Scientist: How can a small helical binder grip a site that mixes exposed aromatic rings with charged side chains and strand backbone? Covering the greasy parts risks stripping water from polar groups that need partners. The target is an Imm8 family immunity protein from Pandoraea sp. ISTKB.

Target: MRAKIKSISNDEFDLESFRPDDPKSFFLTLRMRVGREGTATADDFELLVCSPAWLLKSTWQPTWGRHMLIVQEYDFHEIERFIHEYVDRCEGANWVEVATKLSR

Starting binder: MAFVSREVYRLVREFLREFRRNVREDASVSPRDVRDFLREFRENGRRDLRETISRIRERFLGRRISREVYGIIFLFFWENFLTRQNASLFQ

In silico complex, binder last:
């Protein structure tokens, strides 16, 4: 079975108009509804998109770096493209297996 | 990406929204002070979200903070509360 992104949003911002003050030092959480292709159901996933410059200033304690997409500079279309390509490659025998790959 | 409990996420987001209102360019709270305070929670193994919010609010809320301090606090919640919820959902 294959994963399908049903929506990508942020609770505070309209993603089409969002622009960080500094494109090279930012973070943004993305809420994604992702479910089995061909169904209406979806689970909620959260992704932290951020830049190395932001991490440099923010990692004052050890951090595993899980569930992050690290990009040098904010470019929503490039970020969105990368996420779609990643999700399109998440396949498995059942939804639990697919969701586990999504949560890496 | 992380699978996140809606309740945990909502509590953290509401707290961080309050905290963001205190972001100023003339900050009085140093990143080192925040790091040292948050390290205490890690070393003592505290996992109660509401207690953690209460302690951080008591210590720092209402103080002038920088964008850097805000980021440190956000990443702390991301690492310790938001990502941990994902692990329990895929056991």
């Amino acid at each position: 079975m294959r994963a399908k992104i049903k929506s990508i949003s942020n609770d505070e911002f309209d993603l089409e108009s969002f622009r960080p003050d500094d494109p090279k030092s930012f973070f943004l959480t993305l809420r994604m509804r992702v479910g089995r292709e061909g169904t209406a159901t979806a689970d909620d996933f959260e992704l932290l998109v951020c830049s190395p410059a932001w991490l440099l200033k923010s990692t004052w304690q050890p951090t595993w770096g899980r569930h992050m997409l690290i990009v040098q500079e904010y470019d929503f279309h490039e970020i969105e493209r990368f996420i779609h390509e990643y999700v399109d490659r998440c396949e498995g025998a059942n939804w639990v297996e697919v969701a586990t790959k999504l949560s890496r | 990406m992380a699978f996140v409990s809606r309740e945990v996420y909502r509590l953290v987001r509401e707290f961080l929204r309050e905290f963001r209102r205190n972001v100023r360019e003339d900050a009085s709270v140093s990143p080192r002070d925040v790091r040292d305070f948050l390290r205490e929670f890690r070393e003592n193994g505290r996992r109660d979200l509401r207690e953690t919010i209460s302690r951080i609010r008591e210590r720092f809320l209402g103080r002038r903070i920088s964008r850097e301090v805000y980021g440190i606090i956000f990443l702390f919640f991301w690492e310790n509360f938001l990502t941990r919820q994902n692990a329990s959902l895929f056991q």

Colleague: That takes both fit and polar pairing. All structures and binding effects here are computed, not measured.

Scientist: How does N86Q change binding?

Colleague: Predicted binding stays about level, so the starting design stands. The binder's loop residue Asn86 only grazes target His67. The longer glutamine reaches it with a hydrogen bond, which may merely replace one to water.

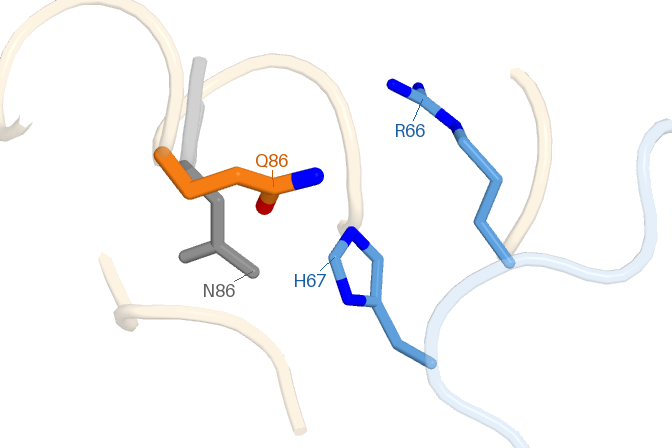
N86Q near target Arg66 and His67, with the old side chain gray, the new orange and target residues blue. These views use one predicted model apiece and draw its polar contacts as dashes; the discussion ignores those that don't recur across predictions.

Scientist: Would an F3W mutant outcompete the starting design?

Colleague: Plausibly not; they are modelled as evenly matched, and it is set aside. Phe3, in the binder's N-terminal loop, rests against target Asp43 and Phe45. Tryptophan also reaches target Ala99, without evident gain.

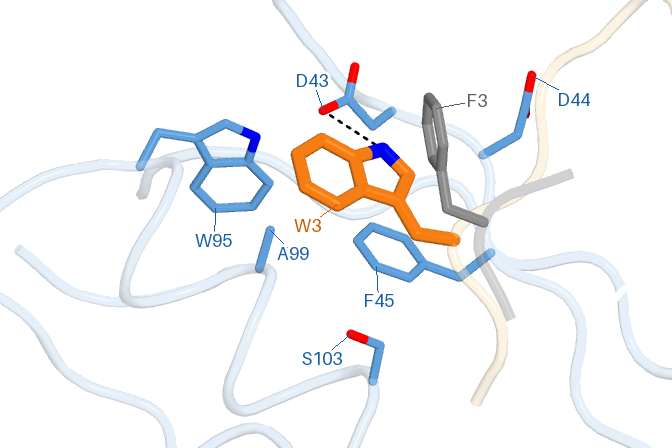
F3W among target Asp43, Phe45 and Ala99.

Scientist: Does F90H leave the target bound more firmly?

Colleague: No, about as firmly in the prediction, so it is not kept. Phe90 in the binder's tail leans on target Ala99, while histidine only skims target Asp43 and Val96. That contact seems to matter little.

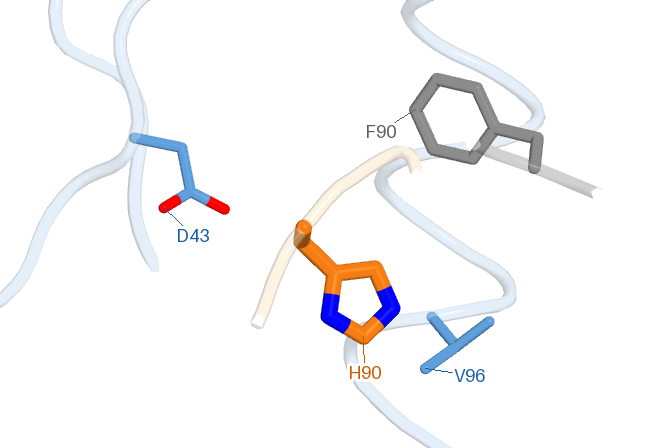
F90H near target Asp43 and Val96, with the old binder overlaid on the new pose.

Scientist: After A2V, does the binder attach better?

Colleague: Yes, it is predicted to, and this becomes the best design so far. Binder residue 2 keeps its backbone hydrogen bond to target Glu46 and its contact with target His67, and valine adds packing against Glu46. Its branched side chain favors extended backbone, which may steady the pairing.

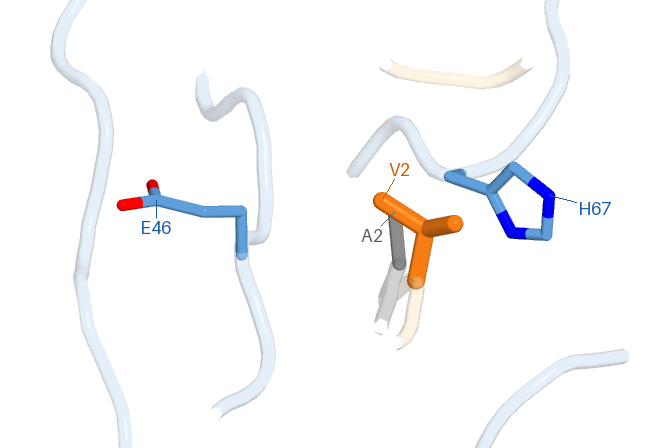
A2V beside target Glu46 and His67.

Scientist: Would Y9D/L38Y compromise the hold?

Colleague: Unlikely; the computed hold is similar, and we stay with A2V. In the binder's first helix, Tyr9 hydrogen-bonds to target Asp11 and Glu46. Aspartate instead forms a salt bridge with target Arg31 but sits near the like-charged Glu46. In the second helix, Tyr38 meets target Gln61 more fully than leucine does. Gains and losses may cancel.

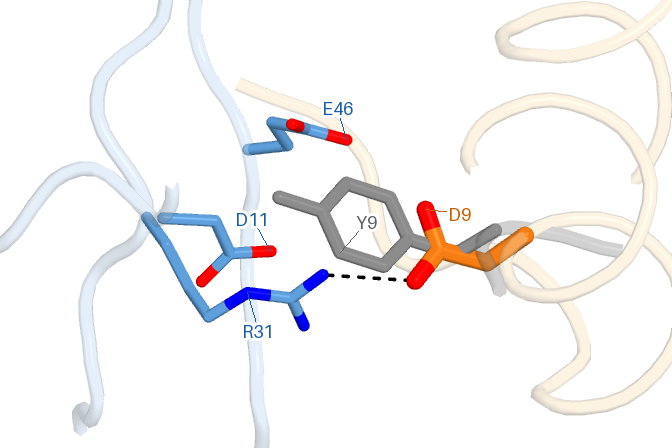
Y9D among target Asp11, Arg31 and Glu46.

Scientist: What does R35S/L89V do to binding?

Colleague: Little, by prediction, so neither is retained. Serine in the binder's second helix preserves Arg35's contacts with target Trp60 and Gln61 and adds a hydrogen bond to Gln61. Neither residue at binder position 89 touches the target consistently.

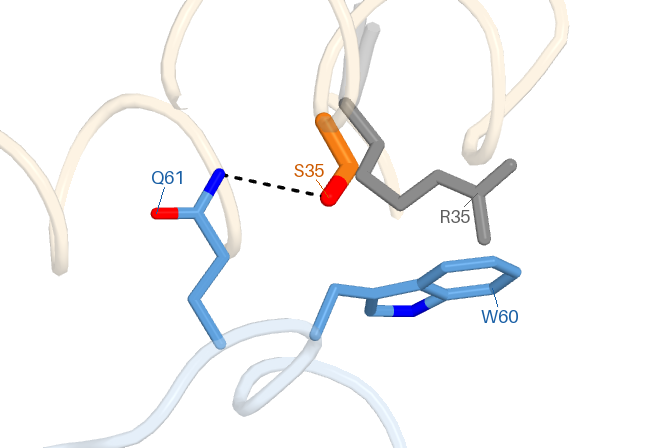
R35S beside target Trp60 and Gln61.

Scientist: Would F74Y outcompete the best design so far?

Colleague: Yes, the predictions suggest so, and it joins A2V. On the binder's fourth helix, the ring still lies against target Phe27, Thr29 and Leu48, though no longer Trp54. Its new hydroxyl can hydrogen-bond to target Glu46, so tyrosine probably suits a spot where greasy surface borders a charge.

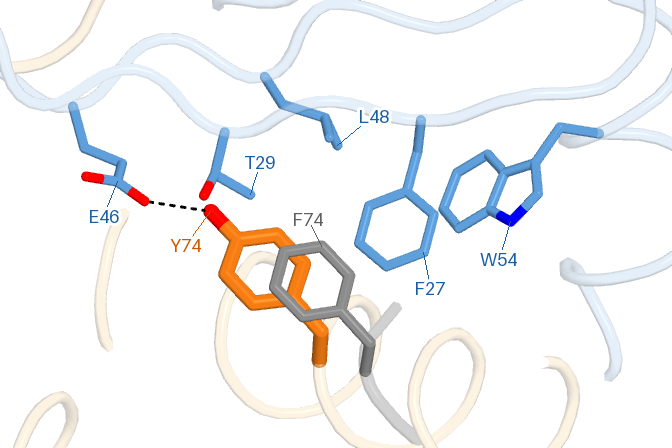
F74Y among target Phe27, Thr29, Glu46, Leu48 and Trp54.

Scientist: Is the target held more firmly with V4I/R42F?

Colleague: No, less firmly in the model, so both are dropped. Ile4 keeps the binder's backbone bond to target Asp44 and gains contact with target Glu46, while binder Val2 loses its packing there. Phe42, like the arginine, hardly reaches target Gln61. Crowding near Glu46 is possible, but the mutations cannot be separated.

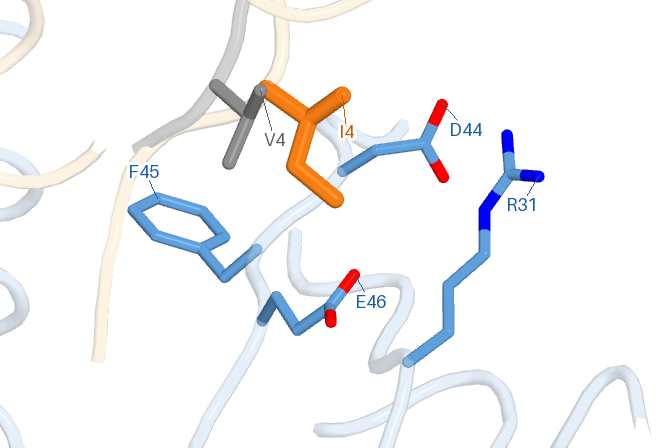
V4I near target Asp44, Phe45 and Glu46.

Scientist: Does the binder attach better after R20G/R35Y?

Colleague: No, predicted attachment is far poorer, and the pair is discarded. Glycine removes binder Arg20's contact with target Glu12 and may loosen the first helix. Tyr35 keeps contact with target Trp60 and adds packing on Gln61. Either mutation could be responsible.

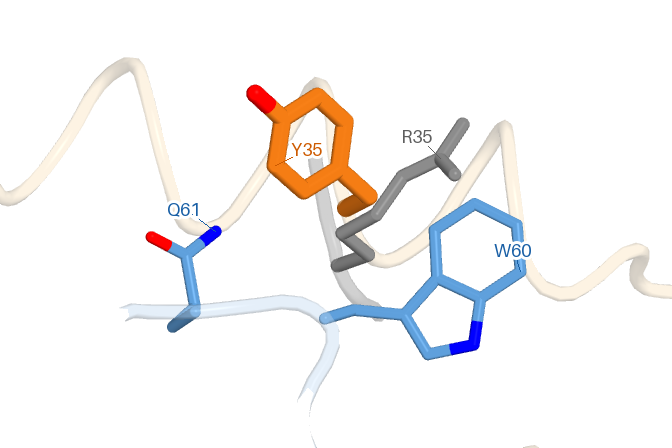
R35Y beside target Trp60 and Gln61.

Scientist: Would Y9R compromise the hold?

Colleague: Yes, it is expected to, so tyrosine stays. Binder Tyr9 lies across target Arg31, Asp44 and Glu46, hydrogen-bonding to Glu46. Arginine makes salt bridges with both acids but brings positive charge near Arg31. That repulsion and the lost ring may outweigh the bridges.

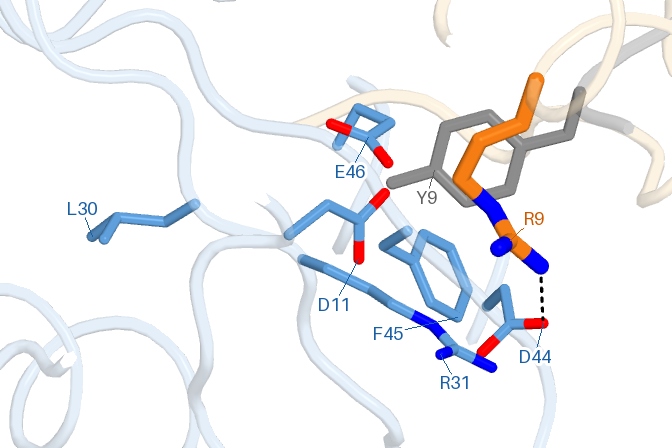
Y9R among target Arg31, Asp44 and Glu46.

Scientist: How does R67Q/F90L affect binding?

Colleague: It erodes predicted binding and is not adopted. Arg67, on the binder's fourth helix, forms a salt bridge with target Glu12 and lies against target Phe13 and Phe27. Binder Phe90 touches target Val96 and Ala99. Neither replacement keeps a steady contact, so both losses could count.

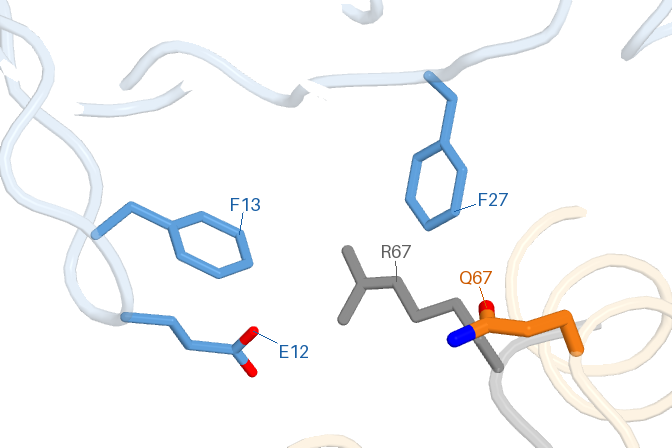
R67Q near target Glu12, Phe13 and Phe27.

Scientist: Would T83S outcompete the best design so far?

Colleague: No, it is predicted to lose, so threonine remains. Thr83, just past the binder's fourth helix, nestles against target His67, whereas serine only brushes it and target Arg66. The missing methyl group probably supplies that fit.

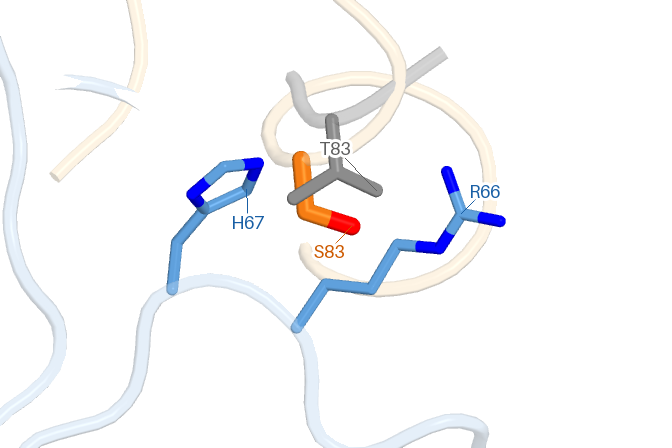
T83S near target Arg66 and His67.

Scientist: Does F76W give a firmer grip?

Colleague: No, the modelled grip is much weaker, and the mutant is rejected. Either ring at this position in the binder's fourth helix scarcely touches target Gln61, so its direct contacts don't explain the drop. The larger ring might disturb the binder's own packing.

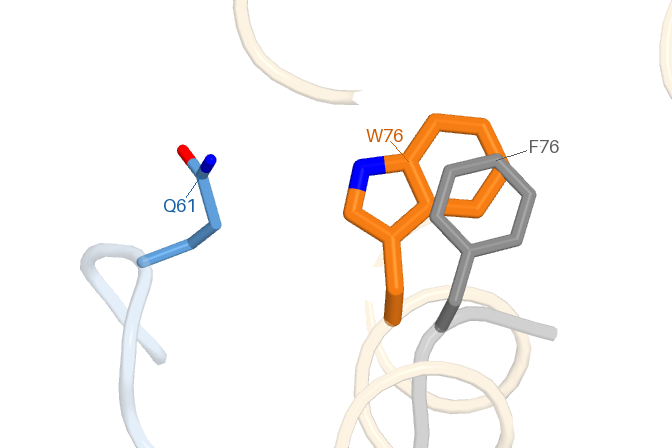
F76W near target Gln61.

Scientist: With R67Q alone, does the binder attach better?

Colleague: No, less well by prediction, so arginine stays. Glutamine again gives up the contacts with target Glu12, Phe13 and Phe27. Binder Arg13 and Arg17 pick up salt bridges to Glu12, apparently without compensating. This mutation is therefore costly even without F90L.

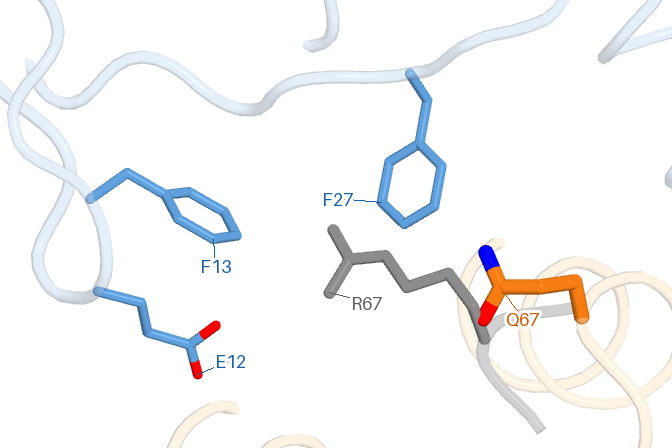
R67Q alone, near target Glu12, Phe13 and Phe27.

Scientist: Would F3W/R39S compromise the hold?

Colleague: Unlikely; the predicted hold tightens, and both are carried forward. Binder Trp3 keeps phenylalanine's contacts, adds a hydrogen bond to target Asp43 and extends to target Val96 and Ala99. In the binder's second helix, Arg39 only grazes target Gln61, while serine hydrogen-bonds to it and to target Trp60. F3W alone makes no clear difference in the starting design, so the gain could come from serine, the pairing or the changed background.

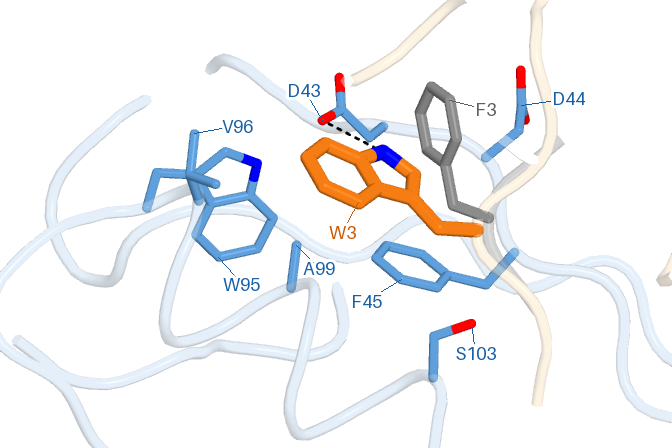
F3W among target Asp43, Phe45, Val96, Ala99 and Ser103.

Scientist: What does Y9R do to binding in this background?

Colleague: Computed binding falls sharply, so it is left out. Arginine trades the binder tyrosine's ring and hydrogen bond for salt bridges to target Asp11 and Glu46, again beside target Arg31. Binder Met1 and Trp3 also lose hydrogen bonds, suggesting that the disturbance spreads.

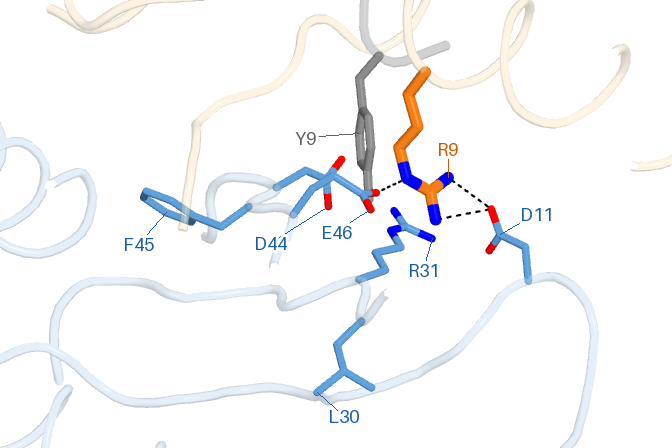
Y9R among target Asp11, Arg31 and Glu46.

Scientist: Would Y9V/L82P outcompete the best design so far?

Colleague: No, it is predicted to lose badly and is not taken up. Binder Val9 still touches target Glu46 but loses the hydrogen bond and the reach to target Arg31 and Asp44. Binder Leu82 has little target contact to lose, but proline could distort the end of the fourth helix. Their shares are unresolved.

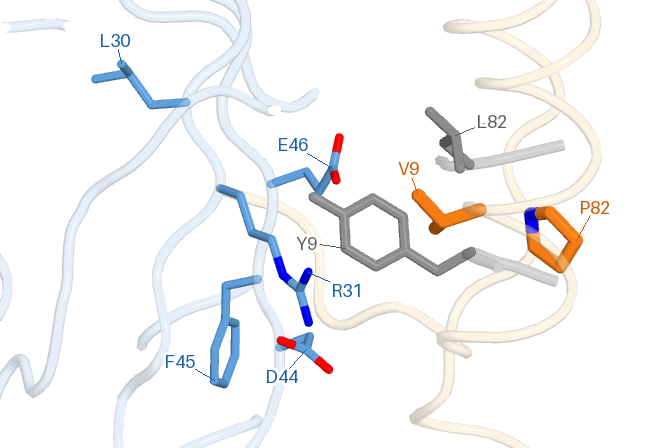
Y9V/L82P with target Arg31, Asp44 and Glu46.

Scientist: Is the target bound more firmly with W3M/T83S?

Colleague: No, far less firmly in the prediction, so neither is kept. Binder Met3 still touches target Asp43 and Phe45 but loses tryptophan's hydrogen bonds and its reach to target Val96 and Ala99. Binder Ser83 again slips away from target His67. T83S is unfavorable alone, and W3M may add to that.

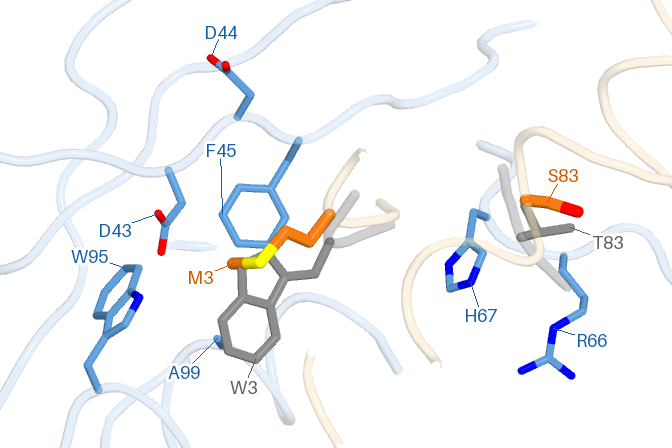
W3M/T83S with target Asp43, Phe45, His67 and Ala99.

Scientist: Which design comes out best overall?

Colleague: The one carrying A2V/F3W/R39S/F74Y, predicted to bind far better than the start.

Final binder: MVWVSREVYRLVREFLREFRRNVREDASVSPRDVRDFLSEFRENGRRDLRETISRIRERFLGRRISREVYGIIYLFFWENFLTRQNASLFQ

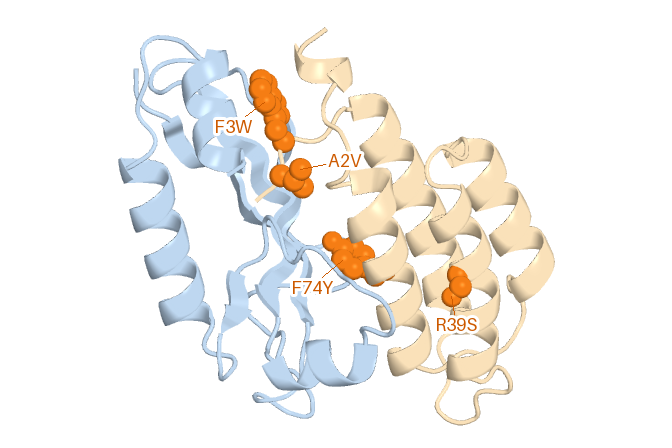
The final complex, with the target pale blue, the binder pale orange and the changed side chains as orange spheres.

Scientist: What does this target want from a binder?

Colleague: The predictions favor an extended N-terminus pairing with the backbone of target Asp44 and Glu46, with branched Val2 and a large ring at binder position 3. They favor the binder's Tyr74 and Tyr9, each offering a ring and a hydroxyl near target Glu46, its Arg67 opposite target Glu12, and its Thr83 against target His67. Small, polar Ser39 appears to suit target Trp60 and Gln61, though its benefit is not isolated. Binder Met1, Leu75 and Trp78 supply hydrophobic packing but are never varied.

In the binder, the predictions argue against arginine at 9, glutamine at 67, serine at 83 and tryptophan at 76, and more tentatively against glycine or proline in the helices. An added hydrogen bond or salt bridge does not by itself ensure better predicted binding.